Redesigning an antibody against a rhodanese-like protein

The target is a rhodanese-like domain-containing protein from Actinomycetota: MATEVSIDDLADAINHGAYVLDVREQEEYDEAHVPGVVLIPLGELEQRINEVEDGSRVFVICRSGARSLKGADILEANGIDAVSVAGGTMGWIDSGRATE

The starting antibody Fv has heavy (HC) and light (LC) chains, each numbered sequentially: VH: EVQLQESGPGLVKPSETLSLTCTVSGDSVDNYYVNWIRQPPGRALEWMGYINRIGNAHYSLSLRSRITISRDTSKNQYSLRLSSVTAADTAMYYCALQPYDMPYFPYWGQGTTVTVSS VL: DIVLTQSPSSLSASVGDRVTITCRASESIGPNYRNRFHWFQQKPGKAPKLLIYLASNLYSGVPSRFSGSGSGTDFTLTISSLQPEDFATYYCQQKKKRLWTFGQGTKLEIK

The two are predicted to dock like this:
Amino acid sequence: MATEVSIDDLADAINHGAYVLDVREQEEYDEAHVPGVVLIPLGELEQRINEVEDGSRVFVICRSGARSLKGADILEANGIDAVSVAGGTMGWIDSGRATE
Amino acid sequence: EVQLQESGPGLVKPSETLSLTCTVSGDSVDNYYVNWIRQPPGRALEWMGYINRIGNAHYSLSLRSRITISRDTSKNQYSLRLSSVTAADTAMYYCALQPYDMPYFPYWGQGTTVTVSS
Amino acid sequence: DIVLTQSPSSLSASVGDRVTITCRASESIGPNYRNRFHWFQQKPGKAPKLLIYLASNLYSGVPSRFSGSGSGTDFTLTISSLQPEDFATYYCQQKKKRLWTFGQGTKLEIK
């Protein structure tokens, strides 16, 4: 089971140029998303694994944390160092941080 | 304050395997990816490969058939093996640490020279 | 593989000069990759030192006379007023698809 990190951990990582993968559906992404995330819906992730930048830890986010745990597990099975963001995009929004 | 030191034989015979160790002090290897970079005399820097913190390695296309990078967390060390060396592998070899959540590597060792010669 | 080509390969300049070094990538480093472009300084016999990370950010302890800019395929390092300690070789670096590459270097010499 993949490691989880906090919204505060994510914000710090973004300030240092972290790669953030959003595994929600396109419609969810279009409504609001963490600035600068790359979207690959969870159901497409295995087929599109080569699109994932893995030169540093990948922060996986979804709506509330459930899909991103599965996303992080898929990445780790493919040799990619990944963590799941607890609380997801909802937690990011609830913390008062900007979205796109 | 994290520090790195490369070590290994300074002279390696052609066709043999070059083996180097990067010893990390002041922090745990678990917090880093390691990159290996070499520089032939008077030439440009050449990235060789990295290993991530879960032990998965990625190598440059030109070297991938001859290179292995590994880590030993119990010794707080990284290792580089390069097989079937020729004179073209004569270079200064560096290890560089990349904090696992940063896409750049600010921490470099001082380097160790390896000469490939009979 | 992305090839990084620096211009010029070598340069003679005087203390106080403004210097511009360019680096061109053989493929676009798009929005998700422009954060993976860096500049290093290397003096003879020493390991490279990180100057600029993520295209335009000064690394800790680097003097403000250094600046970086660019996106896509074209990136620039500028030194606004050369100091004696700035004579060195400069390398650009990028990462795309799990592969790091360096430019060929630009040697900056005293005129």

All structures and binding effects described here are computer predictions, not laboratory measurements.

The first step changes HC Ile54 to Val, HC Asn56 to Arg and LC Arg36 to Glu. The predicted effect is neutral, so the starting design remains the parent. LC Glu36 turns a salt bridge with the target's Glu53 into a meeting of like charges. New contacts may compensate: HC Val54 reaches target Asp81, and HC Arg56 hydrogen-bonds to the backbone of target Asn78 instead of Gly79.

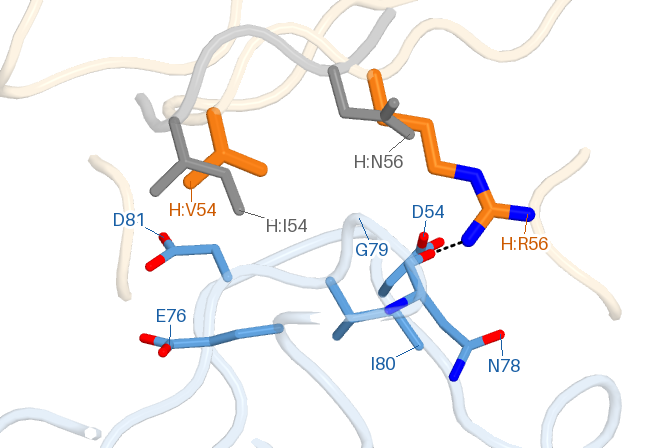
HC Ile54 to Val and HC Asn56 to Arg near target Asn78, Gly79 and Asp81, with old side chains gray, new ones orange and target residues blue. Only one of the repeated predictions is pictured each time, with dashes for its possible hydrogen bonds; the text follows the consensus of the predictions, so the two can differ.

Next come HC Ile54 to Thr, LC Arg36 to Gln and LC Leu54 to Ile. Again the predicted effect is negligible, and the parent stays. HC Thr54 only grazes target Gly79, while LC Ile54 settles against target Gly17. The salt bridge to target Glu53 disappears once more, suggesting it is dispensable here.

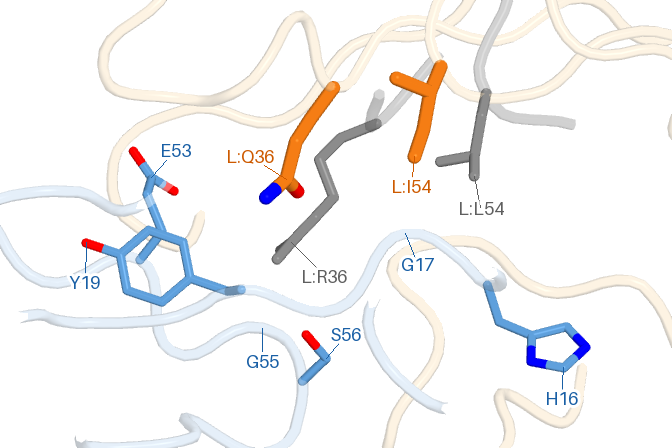
LC Arg36 to Gln and LC Leu54 to Ile, with target His16, Gly17 and Glu53.

Changing HC Pro103 to Arg, LC Leu54 to Glu and LC Arg98 to Gln has a negative predicted effect. HC Arg103 gains a salt bridge to target Glu53, but LC Gln98 gives up the one to target Asp54. Losing proline's rigidity may also hurt the loop.

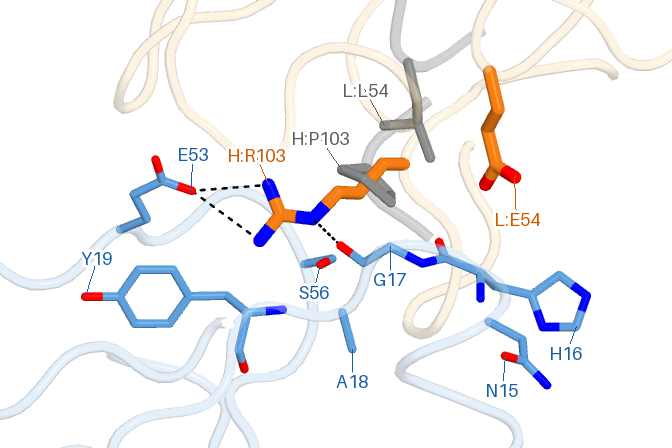
HC Pro103 to Arg and LC Leu54 to Glu, with target His16, Gly17 and Glu53.

With HC Tyr100 to Leu and LC Asn32 to Arg, the predicted effect is strongly positive, and this design becomes the parent. HC Leu100 still lies against target Arg57 but lacks the earlier backbone hydrogen bond, and LC Arg32, like the asparagine, only brushes target Val38. Neither contact explains the gain. A small shift in fit may contribute, as HC Tyr50 now engages target Gly55 and HC Asp101 reaches target Ala13.

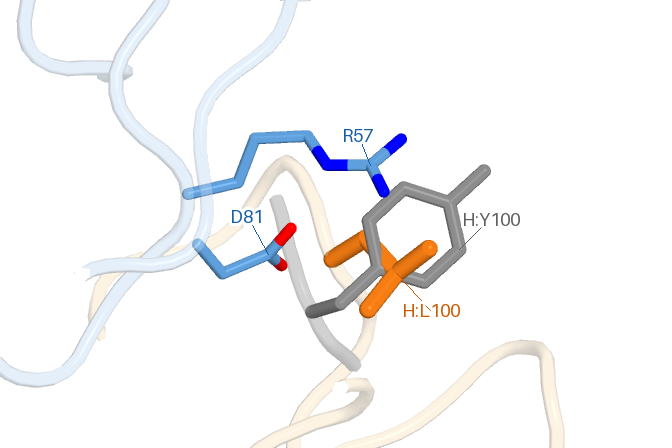
HC Tyr100 to Leu, with target Arg57 and Asp81.

The next step takes HC Tyr33 to Phe, HC Gln98 to Leu and HC Asp101 to Phe. Its predicted effect is positive, and all three replacements carry forward. HC Phe33 stays against target Gly55, Ser56 and Asp81 without tyrosine's hydrogen bonds. HC Leu98 trades a bond to the target's Gly55 backbone for contact with Ser56. HC Phe101 covers target Asp9, Ala13 and Phe59, a mostly nonpolar patch that plausibly suits a ring better than a charge.

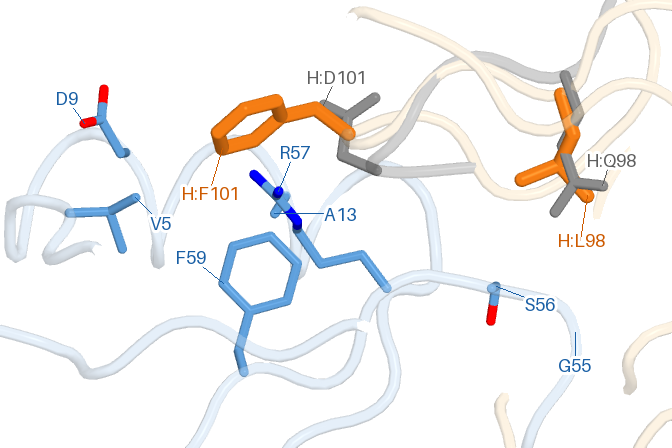
HC Asp101 to Phe and HC Gln98 to Leu, with target Asp9, Ala13, Ser56 and Phe59.

For HC Phe33 to Trp, HC Ile54 to Lys and LC Arg34 to Val, the predicted effect is strongly negative. HC Trp33 adds a hydrogen bond to target Asp81 and HC Lys54 a salt bridge to target Glu76, while LC position 34 has no lasting contact either way. The bulkier ring may unsettle the fit, since HC Tyr50 loses its bond to target Gly55.

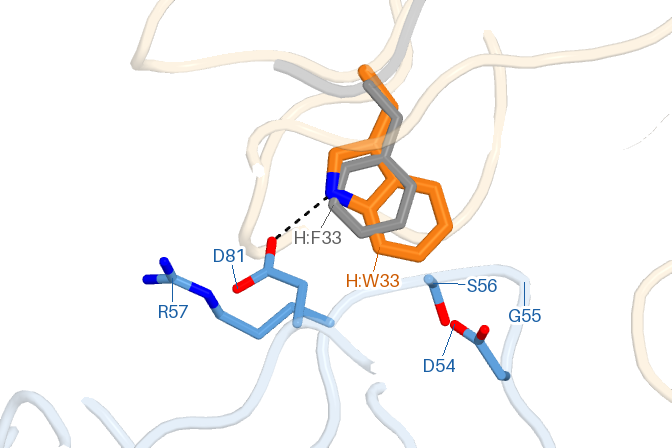
HC Phe33 to Trp, with target Gly55, Ser56 and Asp81.

Replacing HC Tyr50 with Arg, HC Tyr104 with Ser and LC Leu54 with Asn gives a large negative predicted effect. HC Arg50 lacks tyrosine's hydrogen bonds to target Asp54 and Gly55. Around target His16, HC Ser104 loses contact, LC Asn54 keeps only a light touch and HC Met102 comes away, so two separate patches loosen together.

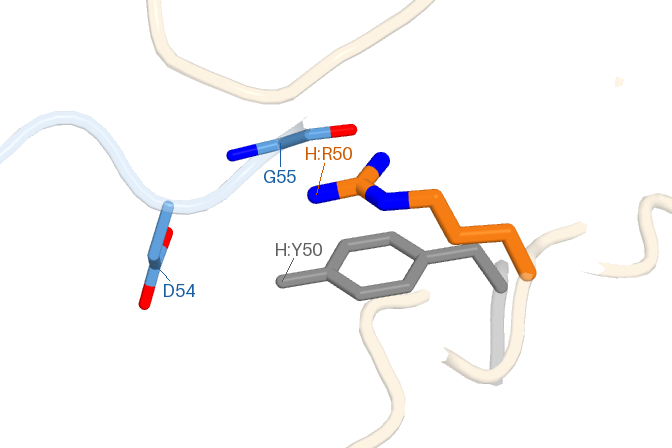
HC Tyr50 to Arg, with target Asp54 and Gly55.

Then HC Leu100 goes to Asp, LC Arg32 to Gln and LC Arg98 to Lys. The predicted effect is sharply negative. HC Asp100 forms a salt bridge with target Arg57, but LC Lys98 fails to keep the one with target Asp54, despite its charge. LC Gln32 also drops the contacts that arginine makes with target Val37 and Val38 in this parent.

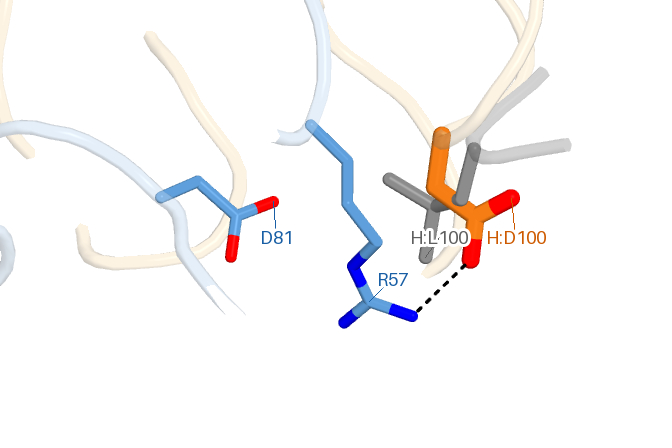
HC Leu100 to Asp, with target Arg57 and Asp81.

HC Ile54 to Leu, HC Asn56 to Ser and LC Pro31 to Arg together have a positive predicted effect, giving a new parent. HC Leu54 extends the contact from target Gly79 to Glu76 and Ile80, and the short HC Ser56 hydrogen-bonds to that glycine's backbone. HC Arg53 also gains a salt bridge with target Glu76. This closer fit is a likely explanation, as LC position 31 makes no stable contact before or after.

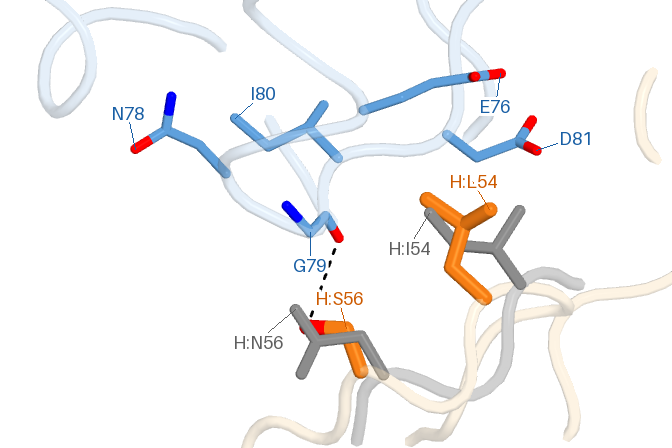
HC Ile54 to Leu and HC Asn56 to Ser, with target Glu76, Gly79 and Ile80.

The predicted effect of HC Leu54 to Asn, LC Leu54 to Thr and LC Lys95 to Arg is strongly negative. HC Asn54 hydrogen-bonds to target Glu76 but leaves Ile80, and LC Thr54 merely skims target His16 and Gly17. LC Arg95 loses lysine's salt bridge to target Glu53 and hydrogen bond to Ser56, suggesting that shape matters here as well as charge.

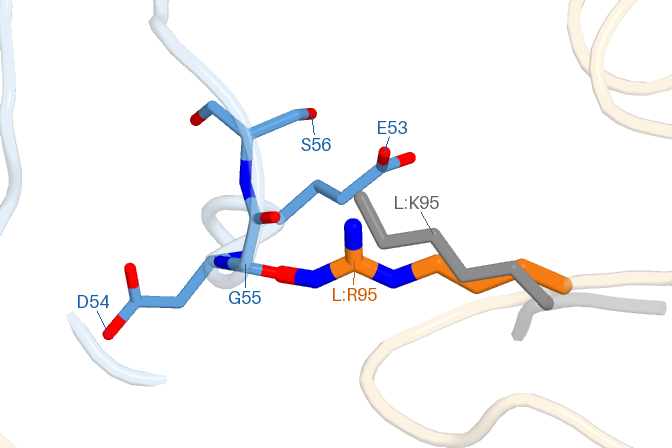
LC Lys95 to Arg, with target Glu53, Asp54, Gly55 and Ser56.

Another step changes HC Ser56 to Ala, HC Leu100 to Gln and LC Arg98 to His, with a heavily negative predicted effect. Without a hydroxyl, HC Ala56 no longer bonds to target Gly79. HC Gln100 adds a hydrogen bond to target Arg57 and LC His98 stays against target Asp54, but HC Phe101 slips off target Asp9 and Ala13.

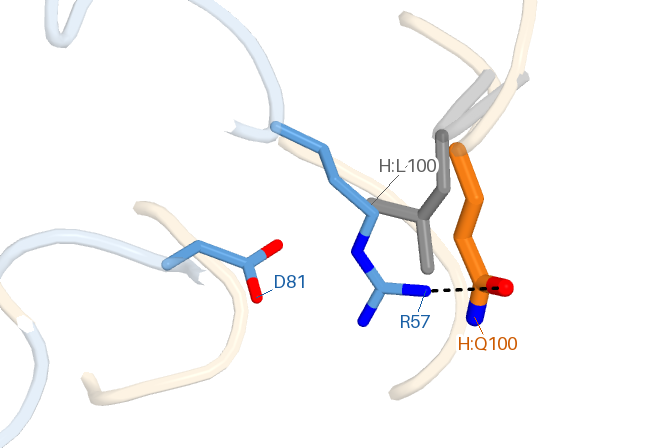
HC Leu100 to Gln, with target Arg57 and Asp81.

When HC Phe33 goes to Tyr, HC Phe101 to Tyr and LC Lys95 to Leu, the predicted effect is strongly negative. HC Tyr33 bonds to the target's Ser56 backbone but loses contact with Arg57. HC Tyr101 leaves the patch around target Phe59, perhaps because its hydroxyl fits poorly. Nonpolar LC Leu95 cannot make lysine's bonds to target Glu53, Asp54 and Ser56.

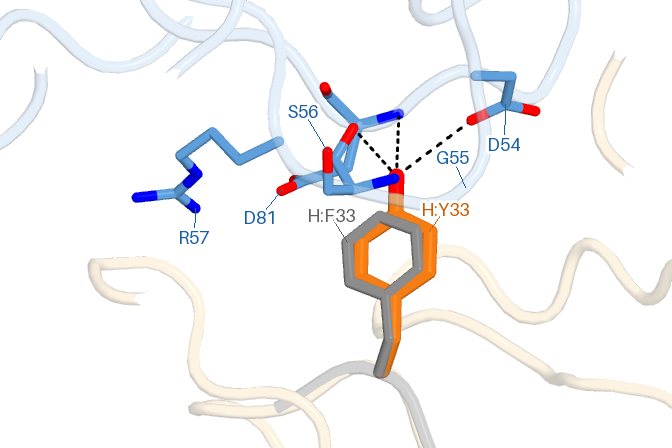
HC Phe33 to Tyr, with target Gly55, Ser56, Arg57 and Asp81.

HC Phe33 to Tyr appears again, now with HC Ser56 to Asn and LC Tyr33 to Gly. The predicted effect is negative. HC Tyr33 hydrogen-bonds to target Ser56, Arg57 and Asp81, but HC Asn56 lacks serine's bond to target Gly79, and LC Gly33 has no ring to lay against target Gly36.

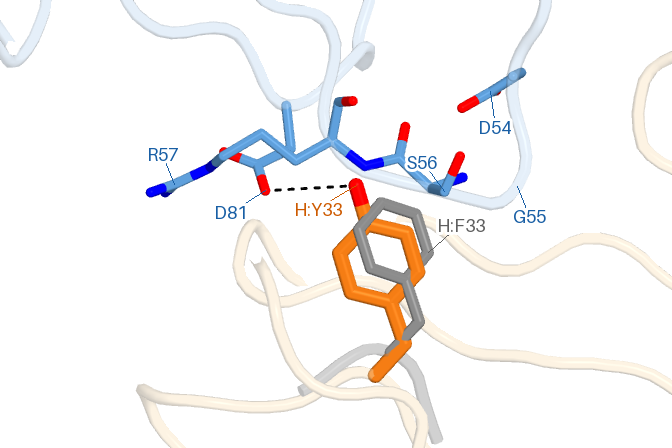
HC Phe33 to Tyr, with target Ser56, Arg57 and Asp81.

Pairing HC Asn52 to Gln with LC Leu54 to His has a strongly negative predicted effect. In the parent, HC Asn52 bonds to the target's Gly79 backbone and LC Leu54 rests against target His16 and Gly17. The variant's placement on the target is too uncertain to say which contacts survive or why it fares so poorly.

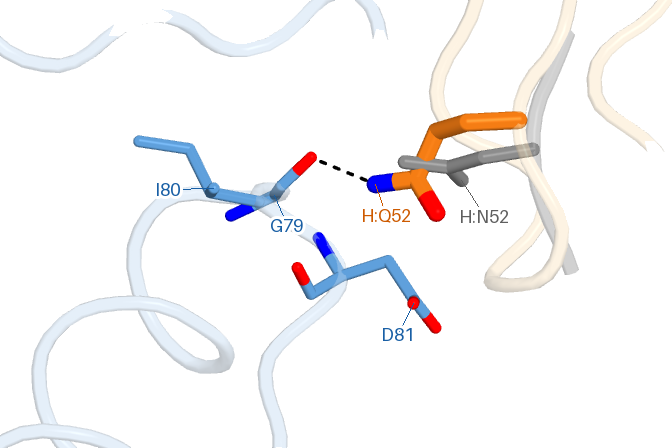
HC Asn52 to Gln, with target Gly79, Ile80 and Asp81.

From HC Leu54 to Pro and LC Arg98 to Ile comes a large negative predicted effect. HC Pro54 touches target Gly79 and Asp81 but loses Glu76 and Ile80, and may constrain its loop. LC Ile98 adds contact with target Gly55 but puts a nonpolar group beside the acidic Asp54.

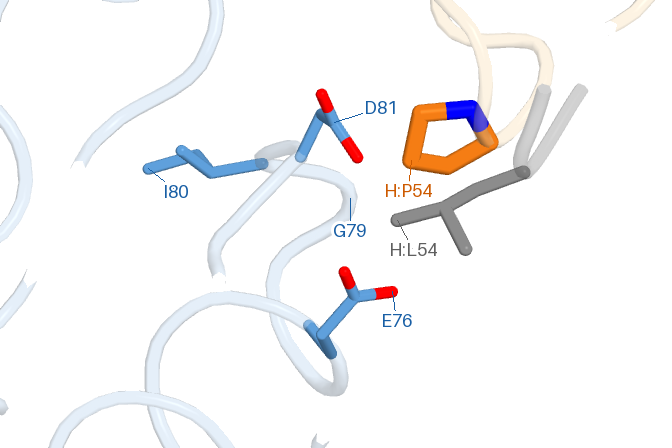
HC Leu54 to Pro, with target Glu76, Gly79, Ile80 and Asp81.

With HC Tyr50 to Arg, HC Phe101 to Glu and LC Tyr33 to Leu, the predicted effect is strongly negative. HC Arg50 makes a salt bridge with target Asp54, and LC Leu33 shifts from target Gly36 to Pro35. HC Glu101 keeps target Phe59 but loses Ala13 and Asp9, whose like charge may repel it. LC Lys95 also loses its hydrogen bonds to target Asp54 and Ser56.

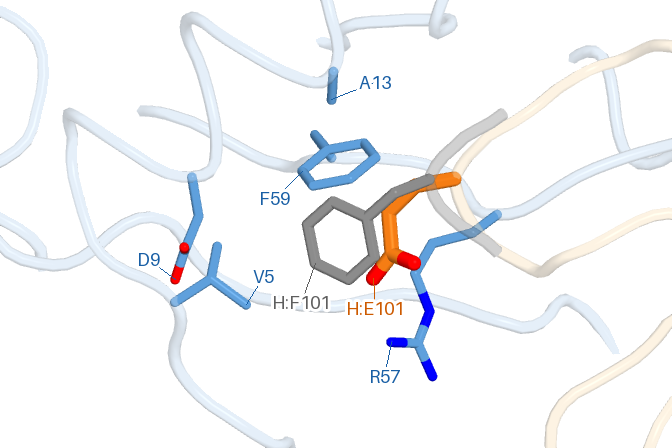
HC Phe101 to Glu, with target Asp9, Ala13 and Phe59.

The best design comes from the ninth step and includes the replacements of the fourth and fifth. Its interface is modelled with confidence, and its predicted gain over the start is large: VH: EVQLQESGPGLVKPSETLSLTCTVSGDSVDNYFVNWIRQPPGRALEWMGYINRLGSAHYSLSLRSRITISRDTSKNQYSLRLSSVTAADTAMYYCALLPLFMPYFPYWGQGTTVTVSS VL: DIVLTQSPSSLSASVGDRVTITCRASESIGRRYRNRFHWFQQKPGKAPKLLIYLASNLYSGVPSRFSGSGSGTDFTLTISSLQPEDFATYYCQQKKKRLWTFGQGTKLEIK

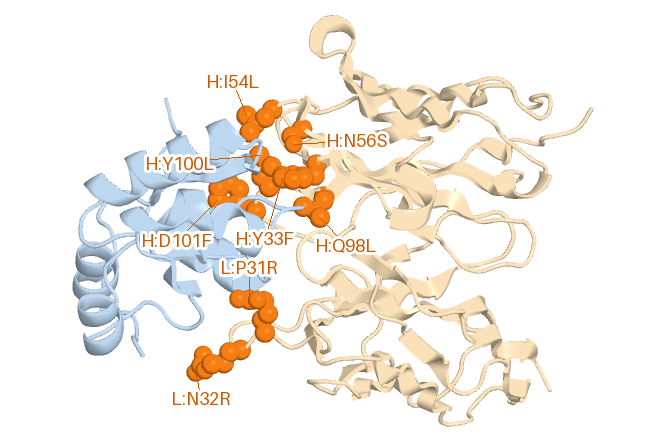
The final complex, with the target pale blue, the binder pale orange and side chains that differ from the start as orange spheres.

Because replacements come in groups, the lessons for single positions are inferences. The predictions favor nonpolar side chains at the core: HC Phe33, Leu98 and Leu100 along the target's stretch from Gly55 to Arg57, HC Phe101 over target Ala13 and Phe59, and HC Leu54 beside target Ile80. Around target His16 and Gly17, they favor keeping HC Met102, Pro103 and Tyr104, with a nonpolar residue at LC position 54.

The favored polar groups are precisely placed. Short HC Asn52 and Ser56 bond to the target's Gly79 backbone, and HC Tyr50 and His58 to target Asp54. HC Arg53 pairs with target Glu76 and Asp81, while LC Lys95 and Arg98 meet the acidic Glu53 and Asp54. The predictions argue against swapping lysine and arginine at those LC positions, putting polar side chains at HC positions 100 and 101, or trading a snug fit for an extra salt bridge.